# Designing a minibinder for a Burkholderia ankyrin repeat protein

The target is an ankyrin repeat domain-containing protein from an unclassified Burkholderia.

Target sequence, possibly a single domain: LRARRRRRRAAHSDAASDARRIQMRHPELPGALPDERLRLLPDAAAWGSGDAVKVMVELGWPIAARGGDWDASALNHAVFRGDADLLAFLFAHGANWRDMHGFGSDALGTLSWASVNEPEHVGASDWEACARVLLAHGVPQAARDPSNPDGVLIDGRAMRFSEAVTDVLLGIDGGPTASI

Starting binder: MSRIEKYLNLLDKEEKKEFLEFIAEENGEEVVVSEDEDELVEQIIEVIEENDIEIEKSLAEFLLKLKE

Here is the predicted structure of the unmutated complex.
Amino acid sequence: LRARRRRRRAAHSDAASDARRIQMRHPELPGALPDERLRLLPDAAAWGSGDAVKVMVELGWPIAARGGDWDASALNHAVFRGDADLLAFLFAHGANWRDMHGFGSDALGTLSWASVNEPEHVGASDWEACARVLLAHGVPQAARDPSNPDGVLIDGRAMRFSEAVTDVLLGIDGGPTASI
Amino acid sequence: MSRIEKYLNLLDKEEKKEFLEFIAEENGEEVVVSEDEDELVEQIIEVIEENDIEIEKSLAEFLLKLKE
Repeated sequence: LRARRRRRRAAHSDAASDARRIQMRHPELPGALPDERLRLLPDAAAWGSGDAVKVMVELGWPIAARGGDWDASALNHAVFRGDADLLAFLFAHGANWRDMHGFGSDALGTLSWASVNEPEHVGASDWEACARVLLAHGVPQAARDPSNPDGVLIDGRAMRFSEAVTDVLLGIDGGPTASI
Repeated sequence: MSRIEKYLNLLDKEEKKEFLEFIAEENGEEVVVSEDEDELVEQIIEVIEENDIEIEKSLAEFLLKLKE
């Protein structure tokens, strides 16, 4: 495969054999996308284009590709934006909450920062819902940090979240208070 | 550089022509594809804005069609 607009030439009757020889010498071809183009999926997540991310995932784009301004997968961008619907979709398609991002952490690090700092986005953000989705997909239960009442121990780490997210991660964000 | 222009930099000139044709056809627009790359970018942006196109989705579909 050369130029996309090149007319197929029938100068050689064994075009499939030629393609295989090229693939053997250049295993990065065909089917490989430039690294730059693979960033479209995480970039779309960073911009809040969740429907586009879902299309790309269903079309077979690499779900763990990193992009955006902080070199993060779509999963981490979804957590940063507080987009629990996209987060749940990504988990349904094999995303890994331990995917590292450009700040050297994972989805728990992203949730910690975003829940505390509440970055502004177009659309609603729901970091409590993101916490619930994370717990449902392999993030371990948190415990109070006995040496720091404002923090938790989670995944062997001492971390801090917003009060609301902390309650979810500790399992004390119960339903309505029963006045029975 | 705008987000749309950043994405369009993934495409060479001939791919921009093809992308313009792709989105125009998908949205029932008739366009006369320019041979000037700066005009191509402006034509693409105009079609995107007039039709509220999600560029990420359209570009992803287009790039996958190019591999066929």

Every structure here is computed, and every gain or loss in binding is a model's judgment of the interface rather than a measurement.

## The helices and their side chains

Q: Round 1 makes the replacements I4R/L64N, in binder helices 1 and 4. What happens?

A: A predicted gain, so this variant becomes the parent sequence on which the next round builds. Position 4 has no stable target contact before or after, and N64 rests against target L59 as the leucine did. The binder shifts, with its Y7 no longer packed against target D43, nor its L10 against target E36. These contacts do not explain the gain.

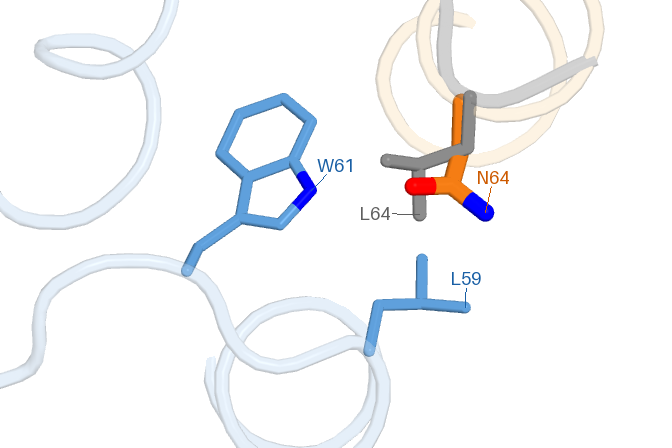
L64N beside target L59 and W61, with the old side chain gray, the new one orange and target residues blue. Dashes in these pictures mark polar contacts in a single prediction; the text follows the consensus of the predictions, so the two can differ.

Q: How does E5W/E15D, in helices 1 and 2, fare?

A: It brings a large predicted loss. Binder E5 has no lasting partner, but E15 forms a salt bridge with target R37. Aspartate keeps the charge on a shorter side chain and may not reach. The model cannot place this variant reliably, however, and the tryptophan could share the blame.

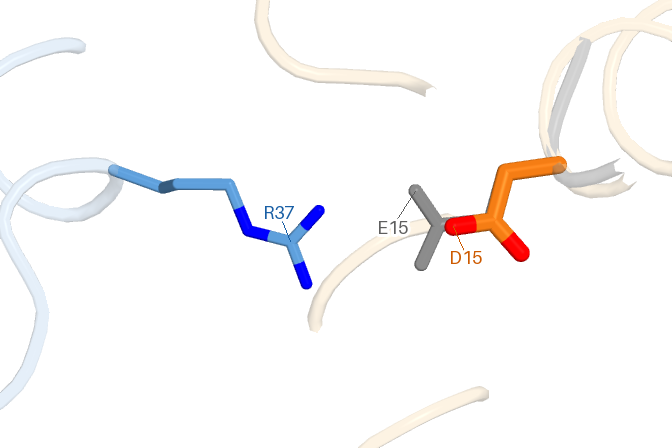
E15D with target R37.

Q: What about E5M/E42Y/E46F/E49P, in helices 1 and 3?

A: The predicted loss is again large. None of these glutamates holds a steady target contact, so the cause is probably indirect. Proline may disrupt helix 3, and removing four charges may unsettle the fold.

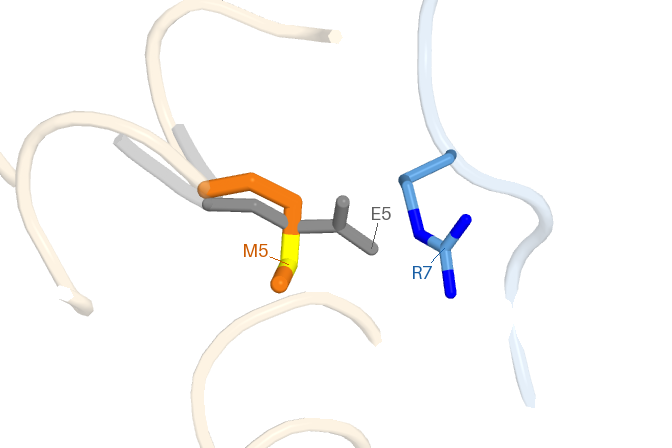
E5M, overlaid on the parent's pose, with target R7.

Q: Does R4E/Y7F/I45M/E49K, in the same two helices, help?

A: No, it gives a predicted loss. Only position 7 touches the target. In a shifted pose, phenylalanine keeps the tyrosine's packing against target L40 and W47 and adds D43, so lost packing there is not the explanation. The missing hydroxyl or the two charge reversals might matter.

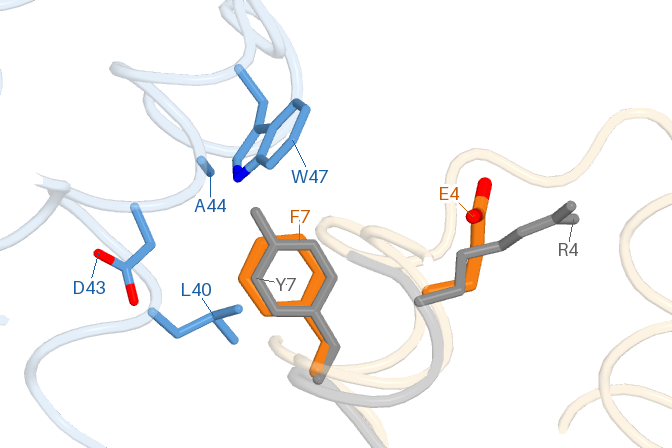
Y7F and R4E with target L40, D43, A44 and W47.

## Helix 4 and the loops

Q: Round 5 tries E39N/E56I/A60Q, in helices 3 and 4. What follows?

A: A large predicted loss, with no dependable binding geometry. In the parent sequence, E39 has no target partner, E56 lies against target A44 and hydrogen-bonds to S49, and A60 sits against target M56 and W61. An isoleucine side chain cannot make that hydrogen bond, and glutamine may be too long and polar for the alanine's hydrophobic surroundings.

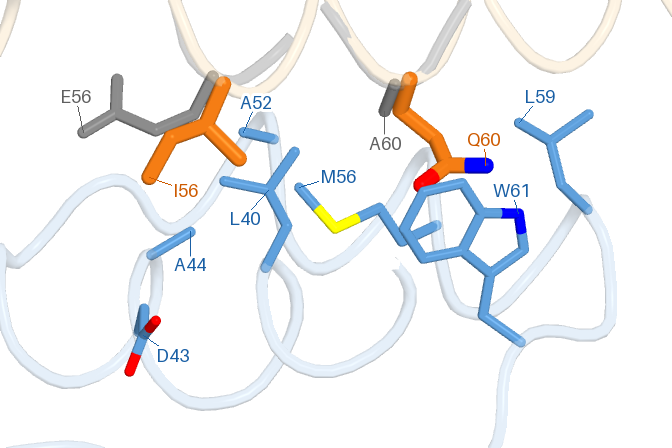
E56I and A60Q with target residues including A44, M56 and W61.

Q: Does V47L/E54D, in helix 3 and the following loop, make a difference?

A: Predicted binding is essentially unchanged, and the parent sequence stays. Position 47 forms no stable contact either way. Binder E54 hydrogen-bonds to the backbone of target A52 but lies near the like charge of target D51, whereas D54 only grazes A52. Losing a bond and easing a repulsion may cancel out.

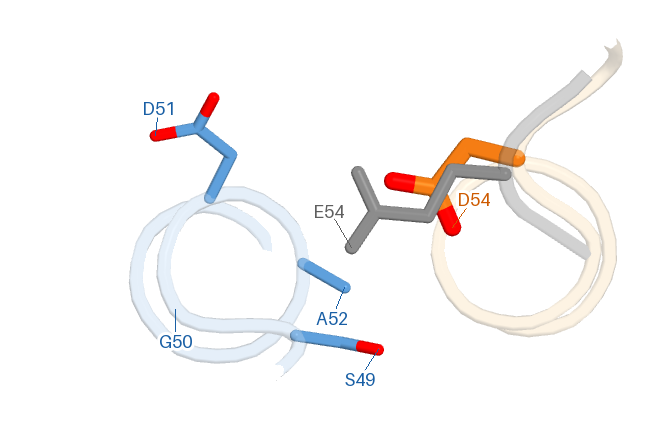
E54D with target S49, G50, D51 and A52.

Q: What comes of L11D/A60W, in the first loop and helix 4?

A: The model predicts a large loss. Binder L11 only brushes target R37, while A60 lies directly against target M56 and W61. As with glutamine, a plausible reading is that position 60 lacks room, although L11D may contribute.

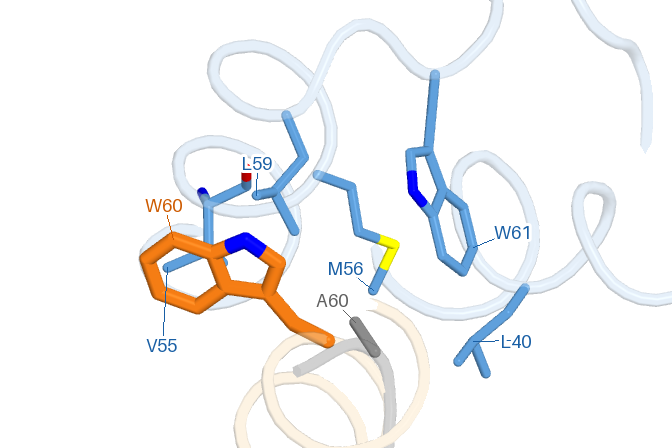
A60W with target L40, V55, M56, L59 and W61.

## Around the edges of the interface

Q: And R4W/E49K, in helices 1 and 3?

A: This is a predicted loss, and the binder's placement becomes uncertain. Neither original residue has a steady target partner, so the contacts offer no explanation. E49K has now appeared in two losses, but never alone.

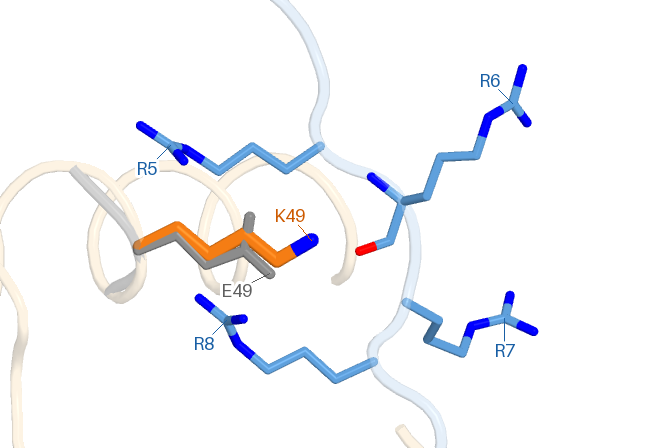
E49K, overlaid on the parent's pose, with target R5 through R8.

Q: What does E25D/K67M do, in helix 2 and near the end of helix 4?

A: It yields a predicted gain, and both replacements are kept. Position 25 stays out of contact. Where K67 had no stable partner, M67 settles against target D35 and L38 as the pose shifts. A flexible, nonpolar side chain suits the leucine, making this extension of the interface the likelier cause.

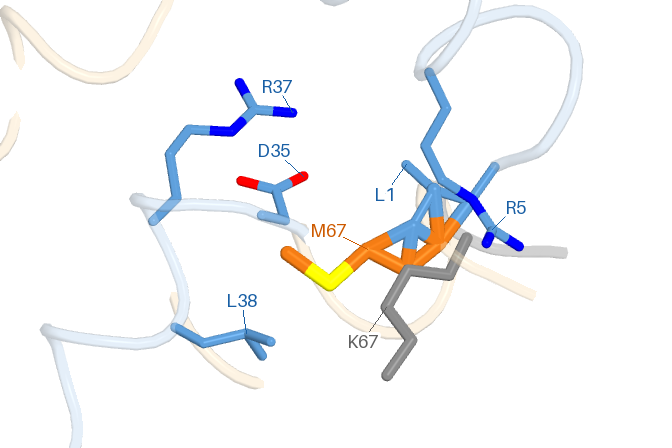
K67M with target residues including D35, R37 and L38.

Q: Round 10 makes E26K/E54D/I55F, in helix 2, the last loop and helix 4. Which way does it go?

A: Toward a predicted gain, giving a new parent sequence. Neither K26 nor F55 steadily touches the target, and D54 leaves the like charge of target D51 behind. The pose adjusts: binder Y7 gains packing against target R37 and hydrogen bonds to the backbone of R39 and L40, while binder L10 loses its backbone hydrogen bond to R37. E54D brought no gain alongside V47L, so its new companions may be helping indirectly.

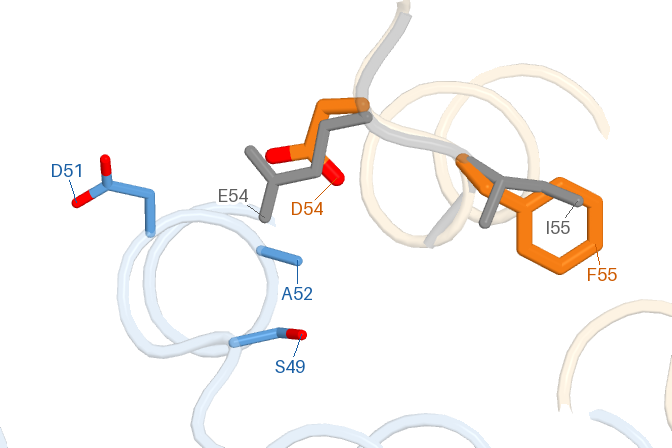
E54D and I55F with target S49, D51 and A52.

## Around target R37 and W47

Q: How does the binder take Y7K/L11W/K57E, in helix 1, the first loop and helix 4?

A: With a large predicted loss. Binder Y7 lies against target R37, L40, D43 and W47 and hydrogen-bonds to D43 and the nearby backbone, an arrangement lysine is unlikely to reproduce. Binder K57 rests on target A52 and V55, where glutamate could be repelled by neighboring D51. L11W also adds bulk near target R37. Any of the three could be responsible.

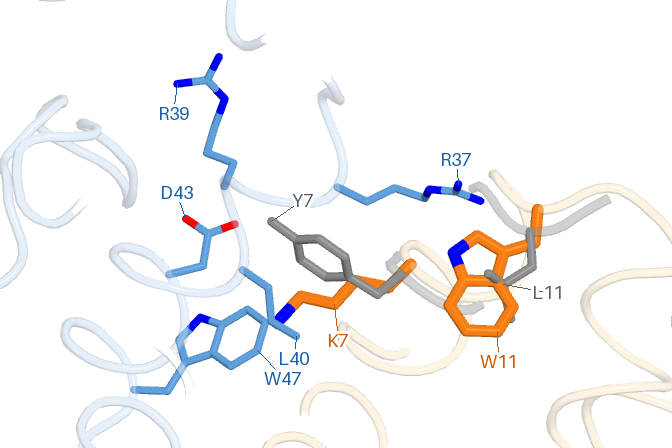
Y7K and L11W with target R37, R39, L40, D43 and W47.

Q: What is the effect of L10R/E15V, in helices 1 and 2?

A: A large loss is predicted. Both original residues engage target R37, L10 by packing and E15 through the salt bridge. The replacements remove the negative partner and put a positive charge beside that arginine, probably turning attraction into repulsion.

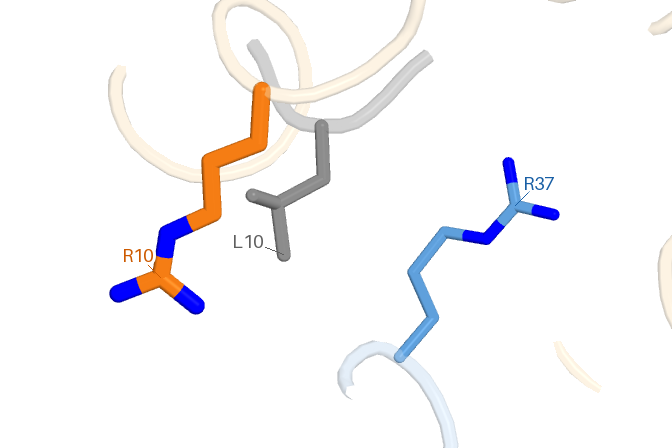
L10R with target R37.

Q: Suppose the pair in those helices is R3D/E15V instead?

A: That too is a large predicted loss. Valine again cannot form the salt bridge with target R37. Binder R3 also lies against target W47, and a short, negative aspartate is a poor substitute for arginine beside an aromatic ring.

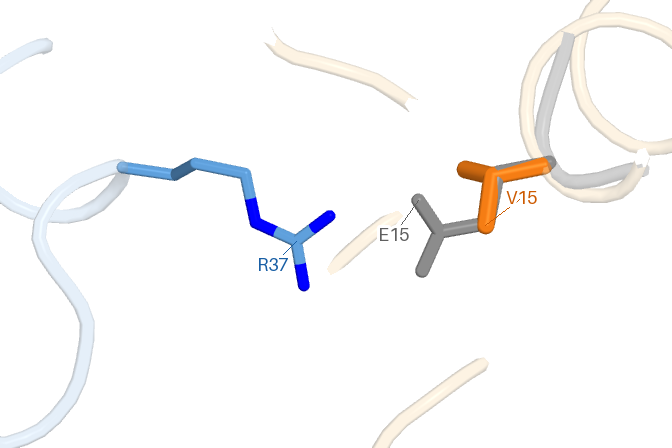
E15V with target R37.

Q: Where does E15R/L59M, in helices 2 and 4, lead?

A: To another large predicted loss. Binder L59 contacts target L40, a role methionine could plausibly fill, whereas E15R sets a like charge opposite target R37. Aspartate, valine and arginine at position 15 all accompany large losses, suggesting that both charge and reach matter, though none is tested alone.

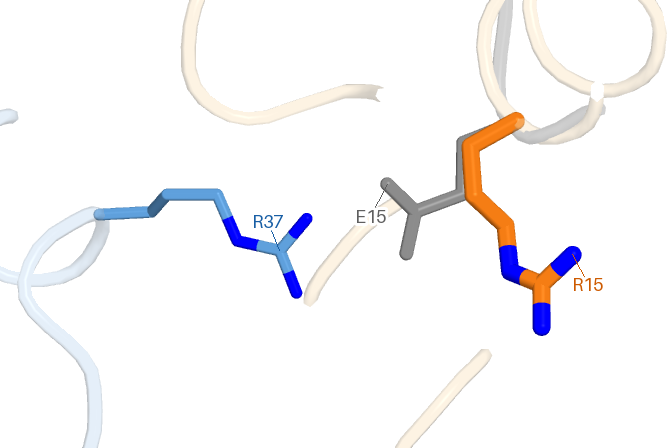
E15R with target R37.

## The contact faces of helices 1 and 4

Q: Round 15 makes E56D/N64D in helix 4. What does the model say?

A: It predicts a large loss. In the parent sequence, E56 meets target A44, W47 and S49, hydrogen-bonding to the serine, and N64 touches target L59 and now hydrogen-bonds to W61. Aspartate may fall short at position 56, and at 64 it may bring an unwelcome charge to a hydrophobic patch.

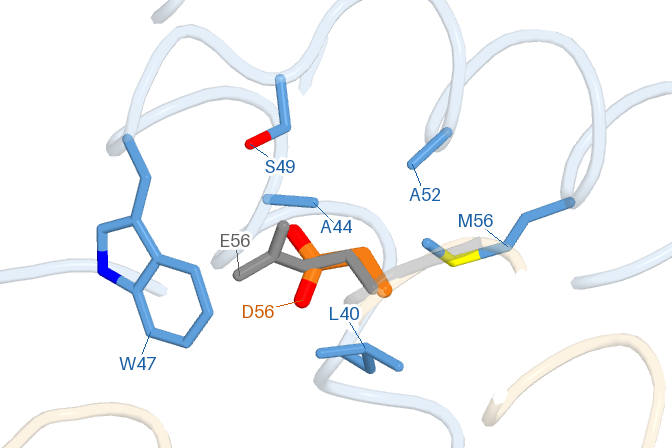
E56D with target residues including A44, W47 and S49.

Q: What results from Y7G/I45E/K57I/E61L, across helices 1, 3 and 4?

A: A predicted gain, and all four replacements carry forward. Glycine gives up the tyrosine's whole network and only skims target W47, while position 45 stays out of contact. Binder I57 keeps target A52 and V55 and adds D51, and binder L61 lightly touches target L59 as well as V55.

In the shifted pose, binder R3 hydrogen-bonds to the backbone of target W47, and binder K6 trades a salt bridge with target D43 for packing against W47. Binder L10 regains its backbone bond to target R37, while binder A60 loses target W61. The more hydrophobic helix 4 and resettled helix 1 may together outweigh the lost tyrosine, but no single replacement can take the credit.

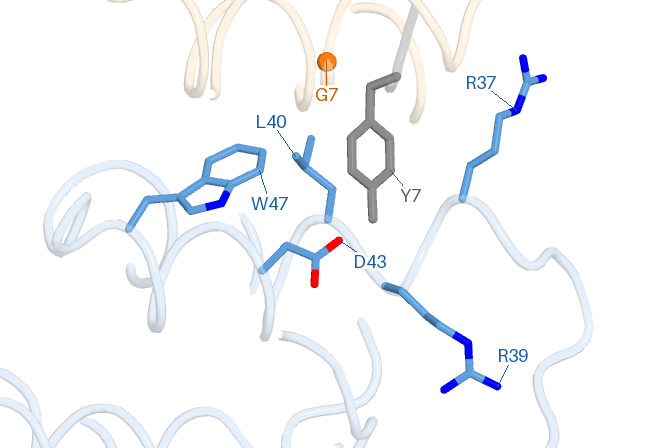
Y7G with target R37, R39, L40, D43 and W47.

Q: How about I57R/A60F, both in helix 4?

A: The outcome is a large predicted loss, and the parent sequence stands. Arginine replaces the compact hydrophobic side chain lying against target D51, A52 and V55, though lysine was tolerated there earlier. Suspicion therefore falls more on phenylalanine, which may crowd target M56 where alanine fits.

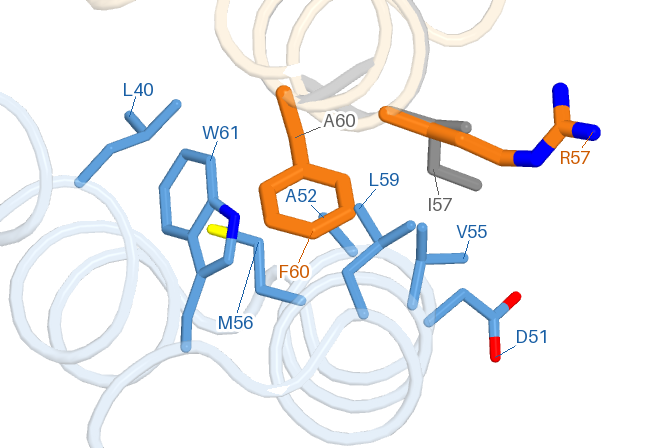
A60F and I57R with target residues including A52, V55, M56 and W61.

## The whole interface

The best design comes from round 16, with a confidently modelled interface and a large predicted gain over the start. It carries I4R/Y7G/E25D/E26K/I45E/E54D/I55F/K57I/E61L/L64N/K67M.

Final binder: MSRREKGLNLLDKEEKKEFLEFIADKNGEEVVVSEDEDELVEQIEEVIEENDIDFEISLALFLNKLME

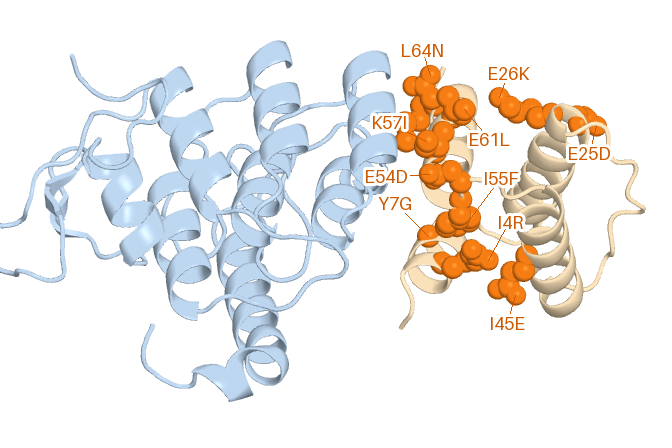
The final complex, with the target pale blue, the binder pale orange and side chains that differ from the start as orange spheres.

The predictions favor a binder that surrounds target R37, with glutamate at position 15 for the salt bridge, leucines at 10 and 63, and a methionine at 67 that also reaches target L38. Target W47 is met by the long side chains of binder R3, K6 and E56, and a tyrosine at 7 is dispensable in this arrangement. Along helix 4, the favored pattern is hydrophobic I57 against target A52 and V55, L59 against target L40, small A60 against target M56, and neutral N64 hydrogen-bonding to target W61.

Since replacements always come in groups, each preference is an inference. With that caution, the predictions argue against shortening E15 or E56 or removing their charge, adding positive charge at 10 or 15, placing acids at 3, 57 or 64, and enlarging position 60.